Side-chain replacements in a 63-residue minibinder to the SecB subunit

The target is the preprotein translocase subunit SecB from Bacteroidia.

Target sequence: MEQVNVNFQIKGIELLEINLNNPQIPLNLERTYNFNINIEQRINNDEKLVIVVTSVDLIHEEDKQCHASIKTSCIFFVENFQDFMVANSNQVNLPDQFIVTLNSISLSTTRGIMFSSFKGTFMHNVYMPIVNPSAFVTKKQNEV

Starting binder sequence: RIRRKILDIYYMPLNEESLKELREEIAELEEELGVPISYSIQALPDGRGEVYVYYEVEVEDEN

Computed backbone of the complex, before any changes:
């Protein structure tokens, strides 16, 4: 089992976007939502940052419309960032387990922001499910 | 067809207090207008949020 030491700290948490599309016609009392979750990692080499952008769309199962969405970013400063730079490339080769950790932090942060943001609205009882943070790891970091 | 009718566009600080105040204003608008009210917020580089307050109107197409 390989272990790679990544030294990092959280630098910021940003709320990027909220949409609340209140349905025009009252729906059935059952409010079942499909959660469409997307996680993107953005790298800023100059600042030694990994920025994890999480987007969540809540699609009502019956009417297929998006009733709510949220986009957040979690900003991580990586102290030993240069250890993961690919020679002669803009690419960064971060360990998969580190990406899983960042995704886990970002998903949990987004769940909390979503709960707080939807409190007092028609979405007040809707919670983001527990998801596998490994599902959002890409392999492109190992390619140049 | 669904169209959005814009009721207001404004800027506010993006913090918990401002979001709470927005939700209270939406509830008041819903009571006054009698329609479900929607909103969207986009963060600006200066830390404010640009807020769109709207509601959806179903528009029938003519044959």

Every structure and every binding outcome described here is computed by structure prediction; none has been measured.

Step 1. The starting design serves as the first reference. The replacements are S38N and S40T, both in the binder's second strand. Ser38 lies against target Asn21 and hydrogen-bonds to the backbone of target Asn22, while Ser40 rests on target Asn19. Together the changes are predicted to weaken binding by a wide margin, so the reference stays as it is. The variant has no reliably predicted placement, and its new contacts cannot be read. Both new side chains are larger than serine, which may crowd this strand against the target.

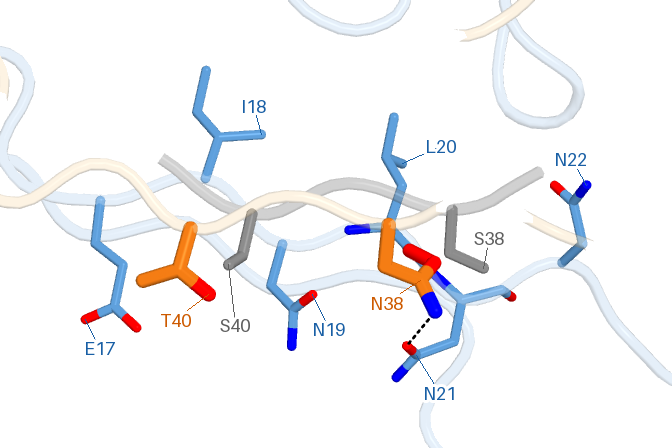
Close-up of S38N and S40T, with the old side chains in gray, the new ones in orange and target residues Glu17 to Asn22 in blue. Each close-up shows one of several predicted models, with close polar atoms joined by dashes; a bond that most other predictions lack is treated as absent in the text.

Step 2. L14G and A43D are introduced together. Leu14, in a loop of the binder, only grazes target Leu15. Ala43, in the second strand, sits on target Leu16 and pairs with it backbone to backbone. The predicted effect is strongly negative, and neither change is kept. No dependable pose is available for the pair. Asp43 would bring a negative charge close to target Glu14, also negative, and this likely contributes, though the loss of the Leu14 side chain may matter as well.

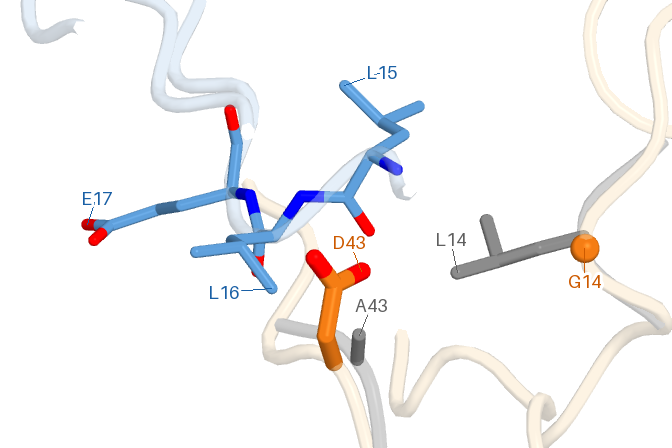
Close-up of L14G and A43D, the variant laid onto the earlier design's pose, with target residues Leu15, Leu16 and Glu17.

Step 3. Here R23F is combined with A43G. Arg23, in the binder's first helix, hydrogen-bonds through its side chain to the backbone of target Lys119 and lies against Lys119 and Thr121. Ala43 contacts target Leu16 as before. The pair is computed to be highly unfavorable, and the reference is unchanged. Where the new residues settle is uncertain. A plausible reason is that phenylalanine cannot replace arginine's hydrogen bond, but the share owed to Gly43 is unknown.

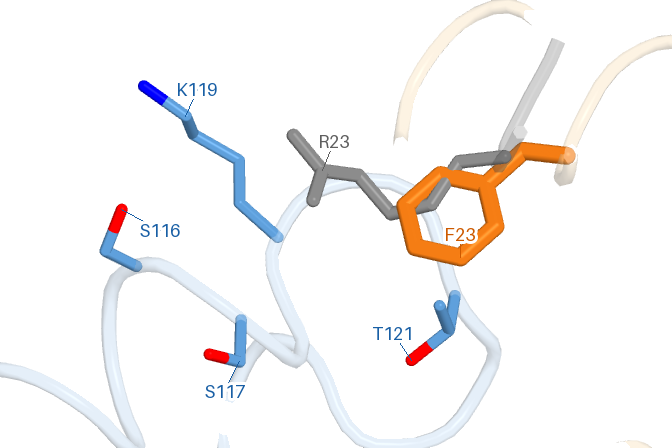
Close-up of R23F with target residues Ser116, Ser117, Lys119 and Thr121.

Step 4. Q42N shortens a side chain that lies on target Glu17, and A43S adds a hydroxyl to the neighboring residue on target Leu16. Both sit in the binder's second strand. A predicted loss follows, plain but not among the most severe, and the reference is retained. The model does not settle on a trustworthy interface for this variant. Asn42 may reach Glu17 less well than the longer glutamine, yet the result cannot be divided between the two replacements.

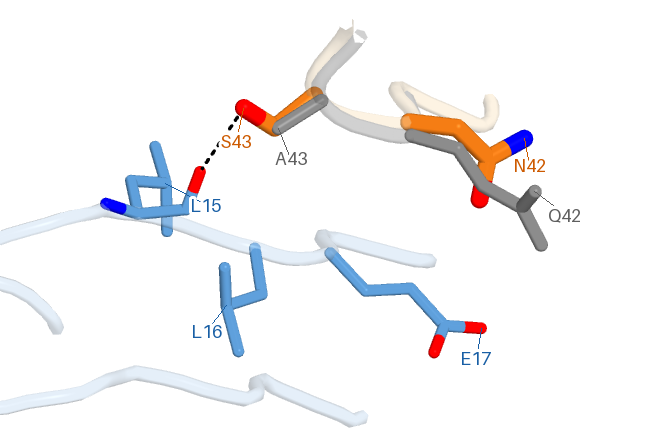
Close-up of Q42N and A43S with target residues Leu15, Leu16 and Glu17.

Step 5. The replacements are P36E and A43P. Pro36, in the loop before the binder's second strand, lies against target Asn22, Pro23 and Gln24; Ala43 holds its backbone pairing with target Leu16. This combination is predicted to be severely damaging and is not carried forward. Its contacts are not resolved with any confidence. Proline lacks the backbone N–H that strand pairing commonly uses, so Pro43 probably disturbs the strand, while the part played by Glu36 remains open.

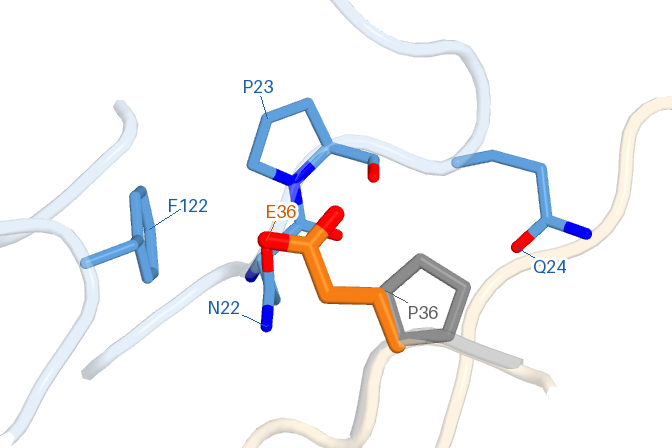
Close-up of P36E, the variant laid onto the earlier design's pose, with target residues Asn22, Pro23, Gln24 and Phe122.

Step 6. R23L and P36E are made at once. The first removes the arginine that hydrogen-bonds to the backbone of target Lys119; the second exchanges the proline resting on target Asn22, Pro23 and Gln24 for a charged residue. Binding is predicted to weaken greatly, and the reference stands. The new contacts are too uncertain to describe. Leucine has no polar group with which to keep arginine's hydrogen bond, a likely part of the loss, although P36E may add to it.

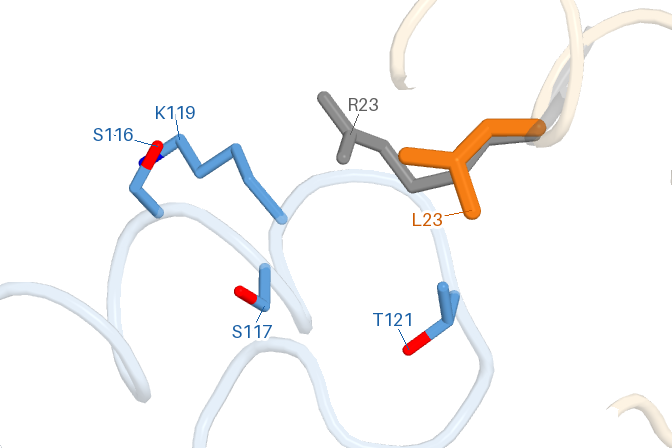
Close-up of R23L, the variant laid onto the earlier design's pose, with target residues Ser116, Ser117, Lys119 and Thr121.

Step 7. Two glutamates of the binder become leucine: E30L in the first helix and E56L in the third strand. Glu30 hydrogen-bonds to target Asn22, whereas Glu56 reaches target Gln24 through its backbone, not its side chain. The double replacement is computed to be very unfavorable, leaving the reference in place. No well-defined interface emerges. Leu30 cannot form the hydrogen bond to Asn22, which may explain some of the loss; the contacts say less about Leu56.

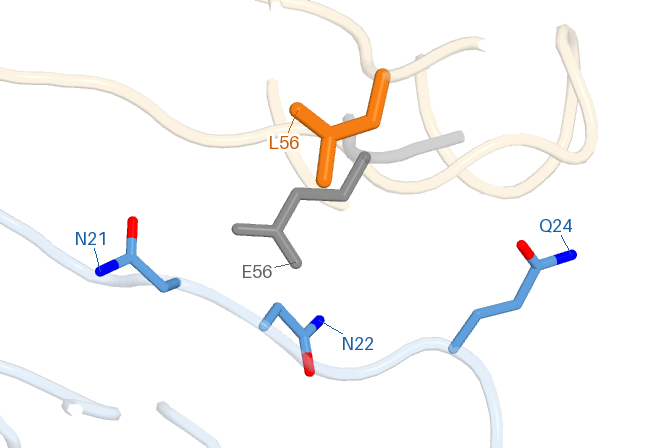
Close-up of E56L with target residues Asn21, Asn22 and Gln24.

Step 8. I37F and Y39F place two phenylalanines near the start of the binder's second strand. Ile37 hydrogen-bonds to target Asn22 through its backbone. Tyr39 pairs backbone to backbone with target Leu20 and also packs against it. The predicted loss is large, so neither replacement is kept. The variant's pose is unreliable. The bulkier Phe37 may fit poorly, but the two changes are not separated, and the contacts alone do not settle the cause.

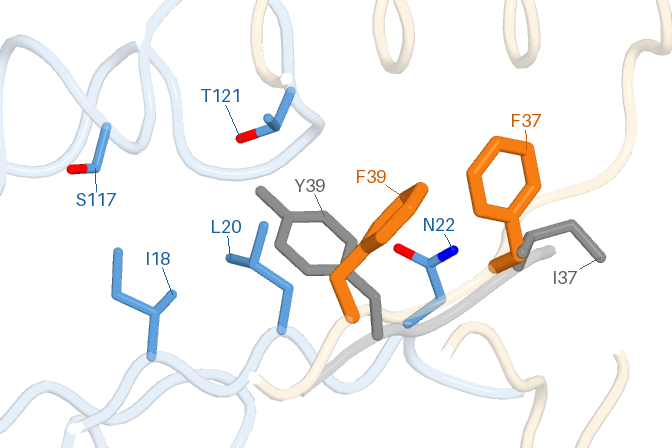
Close-up of I37F and Y39F with target residues Ile18, Leu20, Asn22, Ser117 and Thr121.

Step 9. R23E and Q42E each introduce a glutamate. Arg23 is the helix residue bound to the backbone of target Lys119 and lying on Thr121; Gln42 rests on target Glu17 from the second strand. Together they are predicted to be heavily damaging, and the reference does not change. The resulting contacts cannot be assigned. At position 42, the new negative charge would face the negative Glu17, so repulsion is a reasonable inference, with the charge reversal at position 23 a possible second cause.

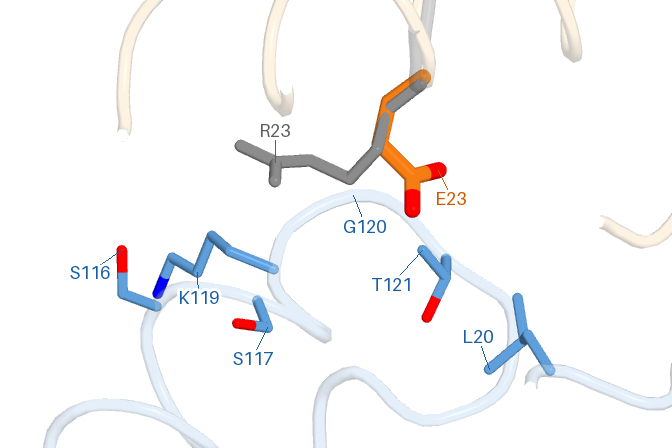
Close-up of R23E, the variant laid onto the earlier design's pose, with target residues Leu20, Ser116, Ser117, Lys119, Gly120 and Thr121.

Step 10. E16R reverses a charge in the binder's first helix, where Glu16 makes only marginal contact with target Ser116. S38T enlarges the serine that lies on target Asn21 and hydrogen-bonds to the backbone of Asn22. The predicted effect is strongly negative; both positions keep their earlier residues. No firm placement is obtained. Threonine retains a hydroxyl, so its extra bulk is a more likely difficulty than lost polarity, but E16R could also be responsible.

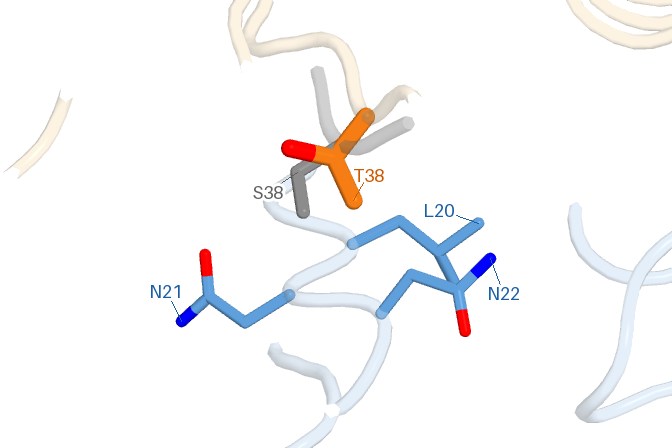
Close-up of S38T, the variant laid onto the earlier design's pose, with target residues Leu20, Asn21 and Asn22.

Step 11. The step joins R23Q to S40D. Arg23 contacts target Lys119 and Thr121, with its side chain hydrogen-bonding to the Lys119 backbone, and Ser40 packs on target Asn19. A large predicted loss results, and the reference is kept. The model gives no interface firm enough to interpret. Glutamine is polar but shorter than arginine and uncharged, so polarity alone may not suffice at position 23. Asp40 adds a charge whose separate effect is unknown.

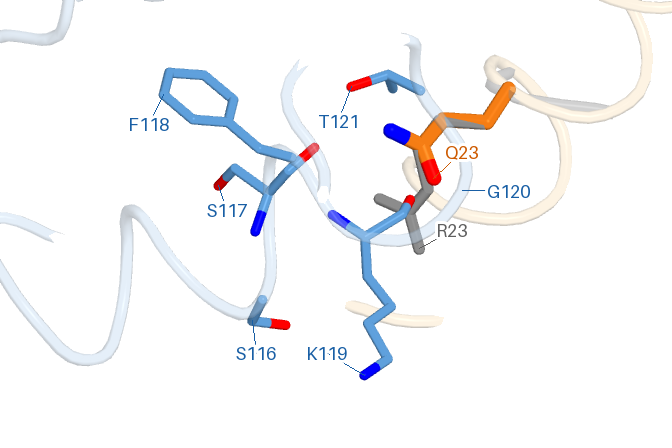
Close-up of R23Q, the variant laid onto the earlier design's pose, with target residues Ser116, Ser117, Phe118, Lys119, Gly120 and Thr121.

Step 12. L14A trims the loop residue that lightly touches target Leu15, and Y54F removes the hydroxyl from a third-strand tyrosine that hydrogen-bonds to target Asn21. The pair is computed to be markedly unfavorable and is set aside. Its pose is not well determined. Without the hydroxyl, Phe54 cannot make tyrosine's side-chain hydrogen bond, a probable contributor; the smaller Ala14 may cost something too.

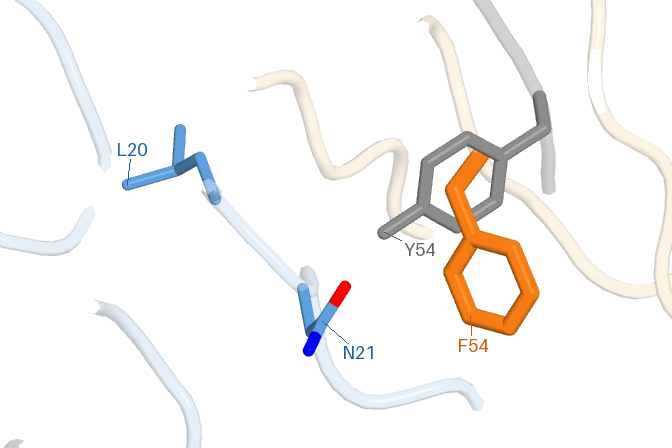
Close-up of Y54F, the variant laid onto the earlier design's pose, with target residues Leu20 and Asn21.

Step 13. S38V and Y39I alter adjacent residues of the binder's second strand. Ser38 touches target Asn21 and hydrogen-bonds to the Asn22 backbone; Tyr39 pairs with and packs on target Leu20. Binding is predicted to weaken sharply, and the reference remains. The new contacts are left undefined. Valine has no hydroxyl to maintain serine's hydrogen bond, which may account for part of the result. Whether Ile39 also harms binding cannot be told from this pair.

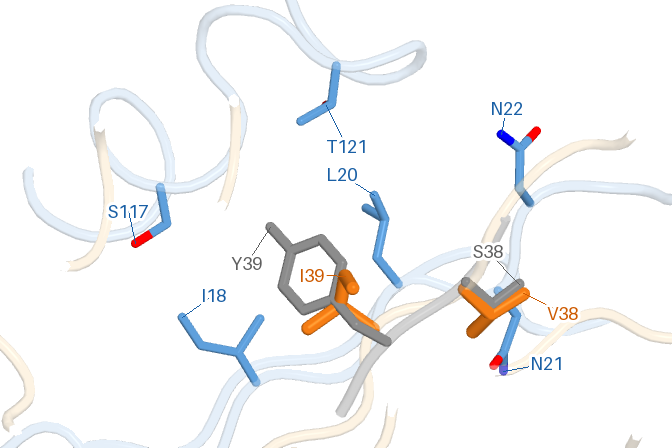
Close-up of S38V and Y39I, the variant laid onto the earlier design's pose, with target residues Ile18, Leu20, Asn21, Asn22, Ser117 and Thr121.

Step 14. P36G and A43R are introduced. Pro36 packs on target Asn22, Pro23 and Gln24, and Ala43 both packs on and pairs with target Leu16. The combination is predicted to strengthen binding, and both replacements enter the reference. Arg43 keeps the backbone pairing, spreads over target Glu14, Leu15 and Leu16, and forms a salt bridge with Glu14. Gly36 gives up the proline packing but hydrogen-bonds to Gln24 through its backbone. Elsewhere, binder Glu16 gains a hydrogen bond to Ser116 and Ile41 packs on Ile18, while the backbone hydrogen bonds of Ile37 and Glu56 are lost. The opposite charges of Arg43 and Glu14 offer a likely reason, though Gly36 may share in the gain.

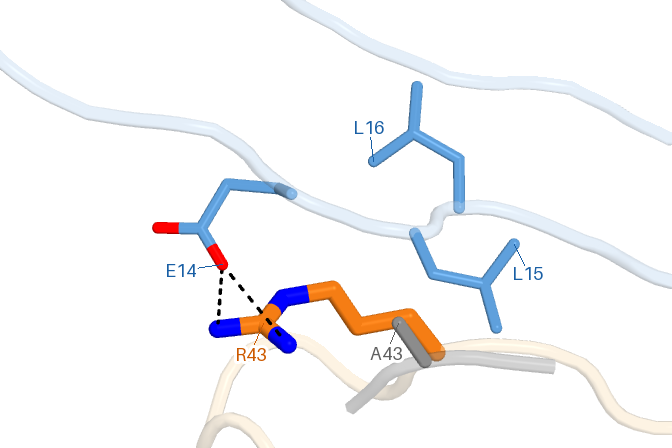
Close-up of A43R with target residues Glu14, Leu15 and Leu16.

Step 15. I2V and R43H are tested on the updated reference. Ile2, in the binder's first strand, barely meets target Gln65. Arg43 covers target Glu14, Leu15 and Leu16 and holds the salt bridge to Glu14. The predicted loss is large, so Ile2 and Arg43 stay. The variant has no secure pose. Histidine is shorter than arginine and often uncharged, so it probably serves Glu14 less well; the contribution of I2V is not isolated.

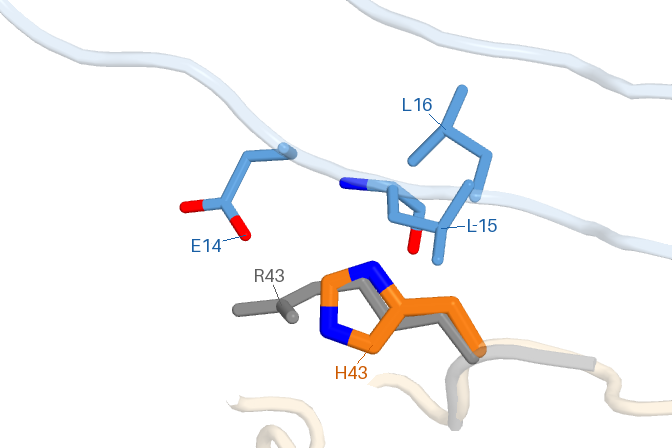
Close-up of R43H with target residues Glu14, Leu15 and Leu16.

Step 16. The replacements are R23K and Y39F. In the current reference, the Arg23 side chain hydrogen-bonds to the backbone of target Ser116 and Lys119 and packs on Thr121; Tyr39 pairs with and packs on Leu20. The change is computed to be favorable, and both residues are carried forward. Lys23 keeps those hydrogen bonds and adds one to the backbone of Ser117. Phe39 retains its pairing with Leu20 and also packs on Ile18. Lysine preserves the positive charge and phenylalanine the aromatic ring, which may be why both are accommodated; their separate effects are unknown.

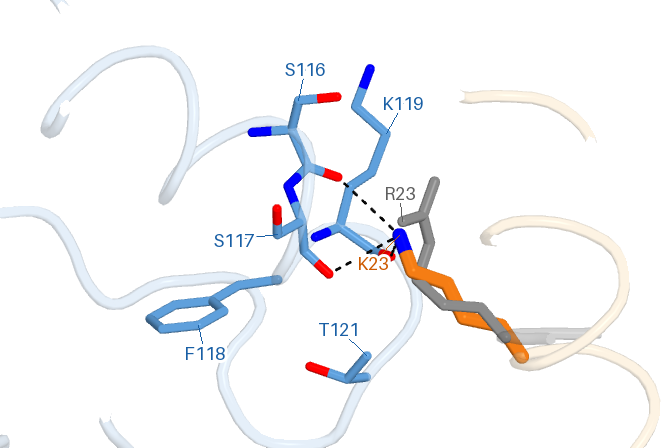
Close-up of R23K with target residues Ser116, Ser117, Phe118, Lys119 and Thr121.

Step 17. R4Y changes a first-strand residue that barely reaches target Asn21, and Y54V replaces the third-strand tyrosine that hydrogen-bonds to the same Asn21. Together they are predicted to be greatly damaging, and the reference holds. No contacts can be assigned with confidence. Valine cannot form tyrosine's side-chain hydrogen bond, a likely source of some of the loss, but R4Y is not excluded.

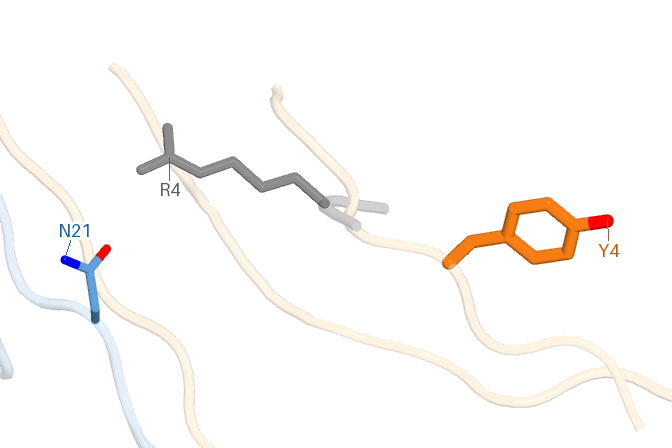
Close-up of R4Y, the variant laid onto the earlier design's pose, with target residue Asn21.

Step 18. K23T shortens the helix side chain that hydrogen-bonds to the backbone of target Ser116, Ser117 and Lys119, and Y54H alters the partner of target Asn21. The predicted effect is negative, plainly so but short of the largest losses, and neither replacement is retained. Thr23 still packs on target Thr121 but loses the hydrogen bonds, and His54 keeps no steady contact with the target. The shorter, uncharged threonine probably cannot reach what lysine does.

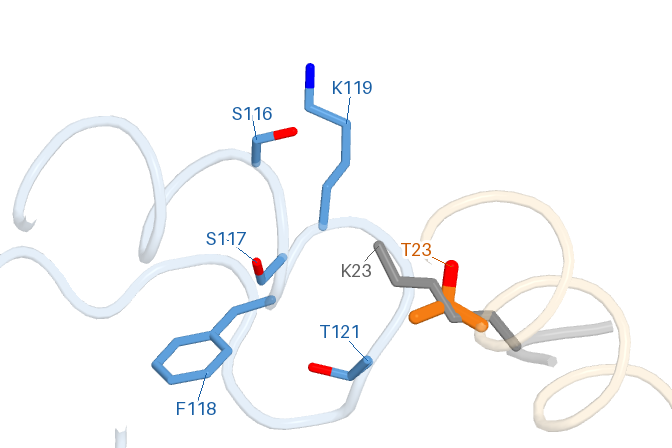
Close-up of K23T with target residues Ser116, Ser117, Phe118, Lys119 and Thr121.

Step 19. L14F enlarges the loop residue that grazes target Leu15, while I41V trims a second-strand residue that pairs with and packs on target Ile18. The pair is predicted to be advantageous, and both replacements join the reference. Phe14 now packs on Leu15 and Ile18, Val41 preserves both of its contacts with Ile18, and Arg43 gains a side-chain hydrogen bond to the Leu15 backbone. The larger nonpolar surface of Phe14 is a plausible reason, although I41V is not tested apart from it.

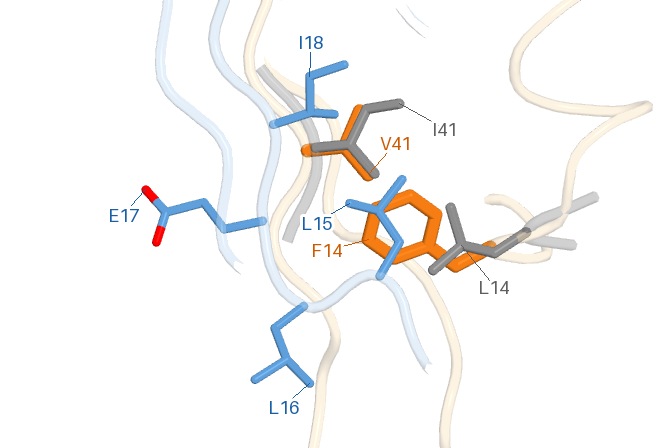
Close-up of L14F and I41V with target residues Leu15, Leu16, Glu17 and Ile18.

The reference after step 19 is the best design overall. It carries L14F, R23K, P36G, Y39F, I41V and A43R, and is predicted to bind far more strongly than the starting design.

Final binder sequence: RIRRKILDIYYMPFNEESLKELKEEIAELEEELGVGISFSVQRLPDGRGEVYVYYEVEVEDEN

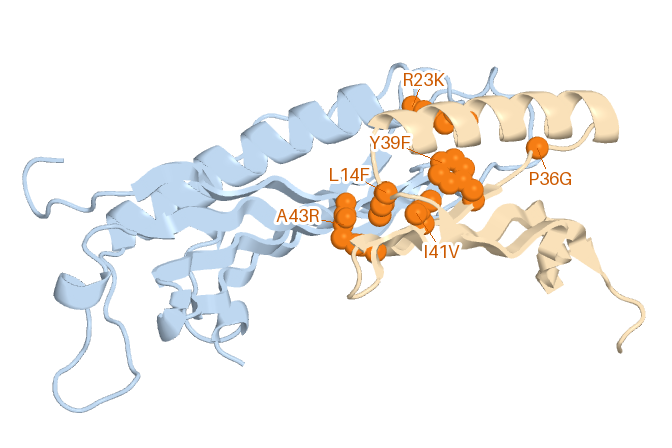
The whole final complex, target in pale blue and binder in pale orange, with the side chains that differ from the start as orange spheres.

What this target wants, as far as the predictions show, is a binder strand laid along its own strand from Glu14 to Asn21, supported by a helix near Ser116 to Thr121. Binder positions 39, 41 and 43 carry the backbone pairing. Position 39 accepts an aromatic residue, though Y39F appears in both a losing and a winning pair, so its surroundings matter. Position 41 suits a branched nonpolar residue such as valine. At position 43 the predictions favor arginine, which can answer the negative Glu14; aspartate, glycine, serine, proline and histidine all occur in weaker pairs.

Position 23 favors a long, positively charged side chain, with lysine or arginine reaching the backbone of the 116 to 119 segment. Phenylalanine, leucine, glutamate, glutamine and threonine there all accompany predicted losses. Position 14 favors a large nonpolar residue over glycine or alanine, to cover target Leu15 and Ile18. Tyrosine at position 54 and glutamate at position 30 are best kept for their hydrogen bonds to Asn21 and Asn22.

Small serines at positions 38 and 40 and glutamine at 42 are also safer left alone, since every replacement tried there coincides with a loss. Glycine is favored at position 36 over glutamate. The predictions advise against adding negative charge opposite Glu14 and Glu17, and against giving up polar groups that already have a partner. Because all replacements come in pairs, each of these preferences remains an inference about one member of a pair, not an isolated effect.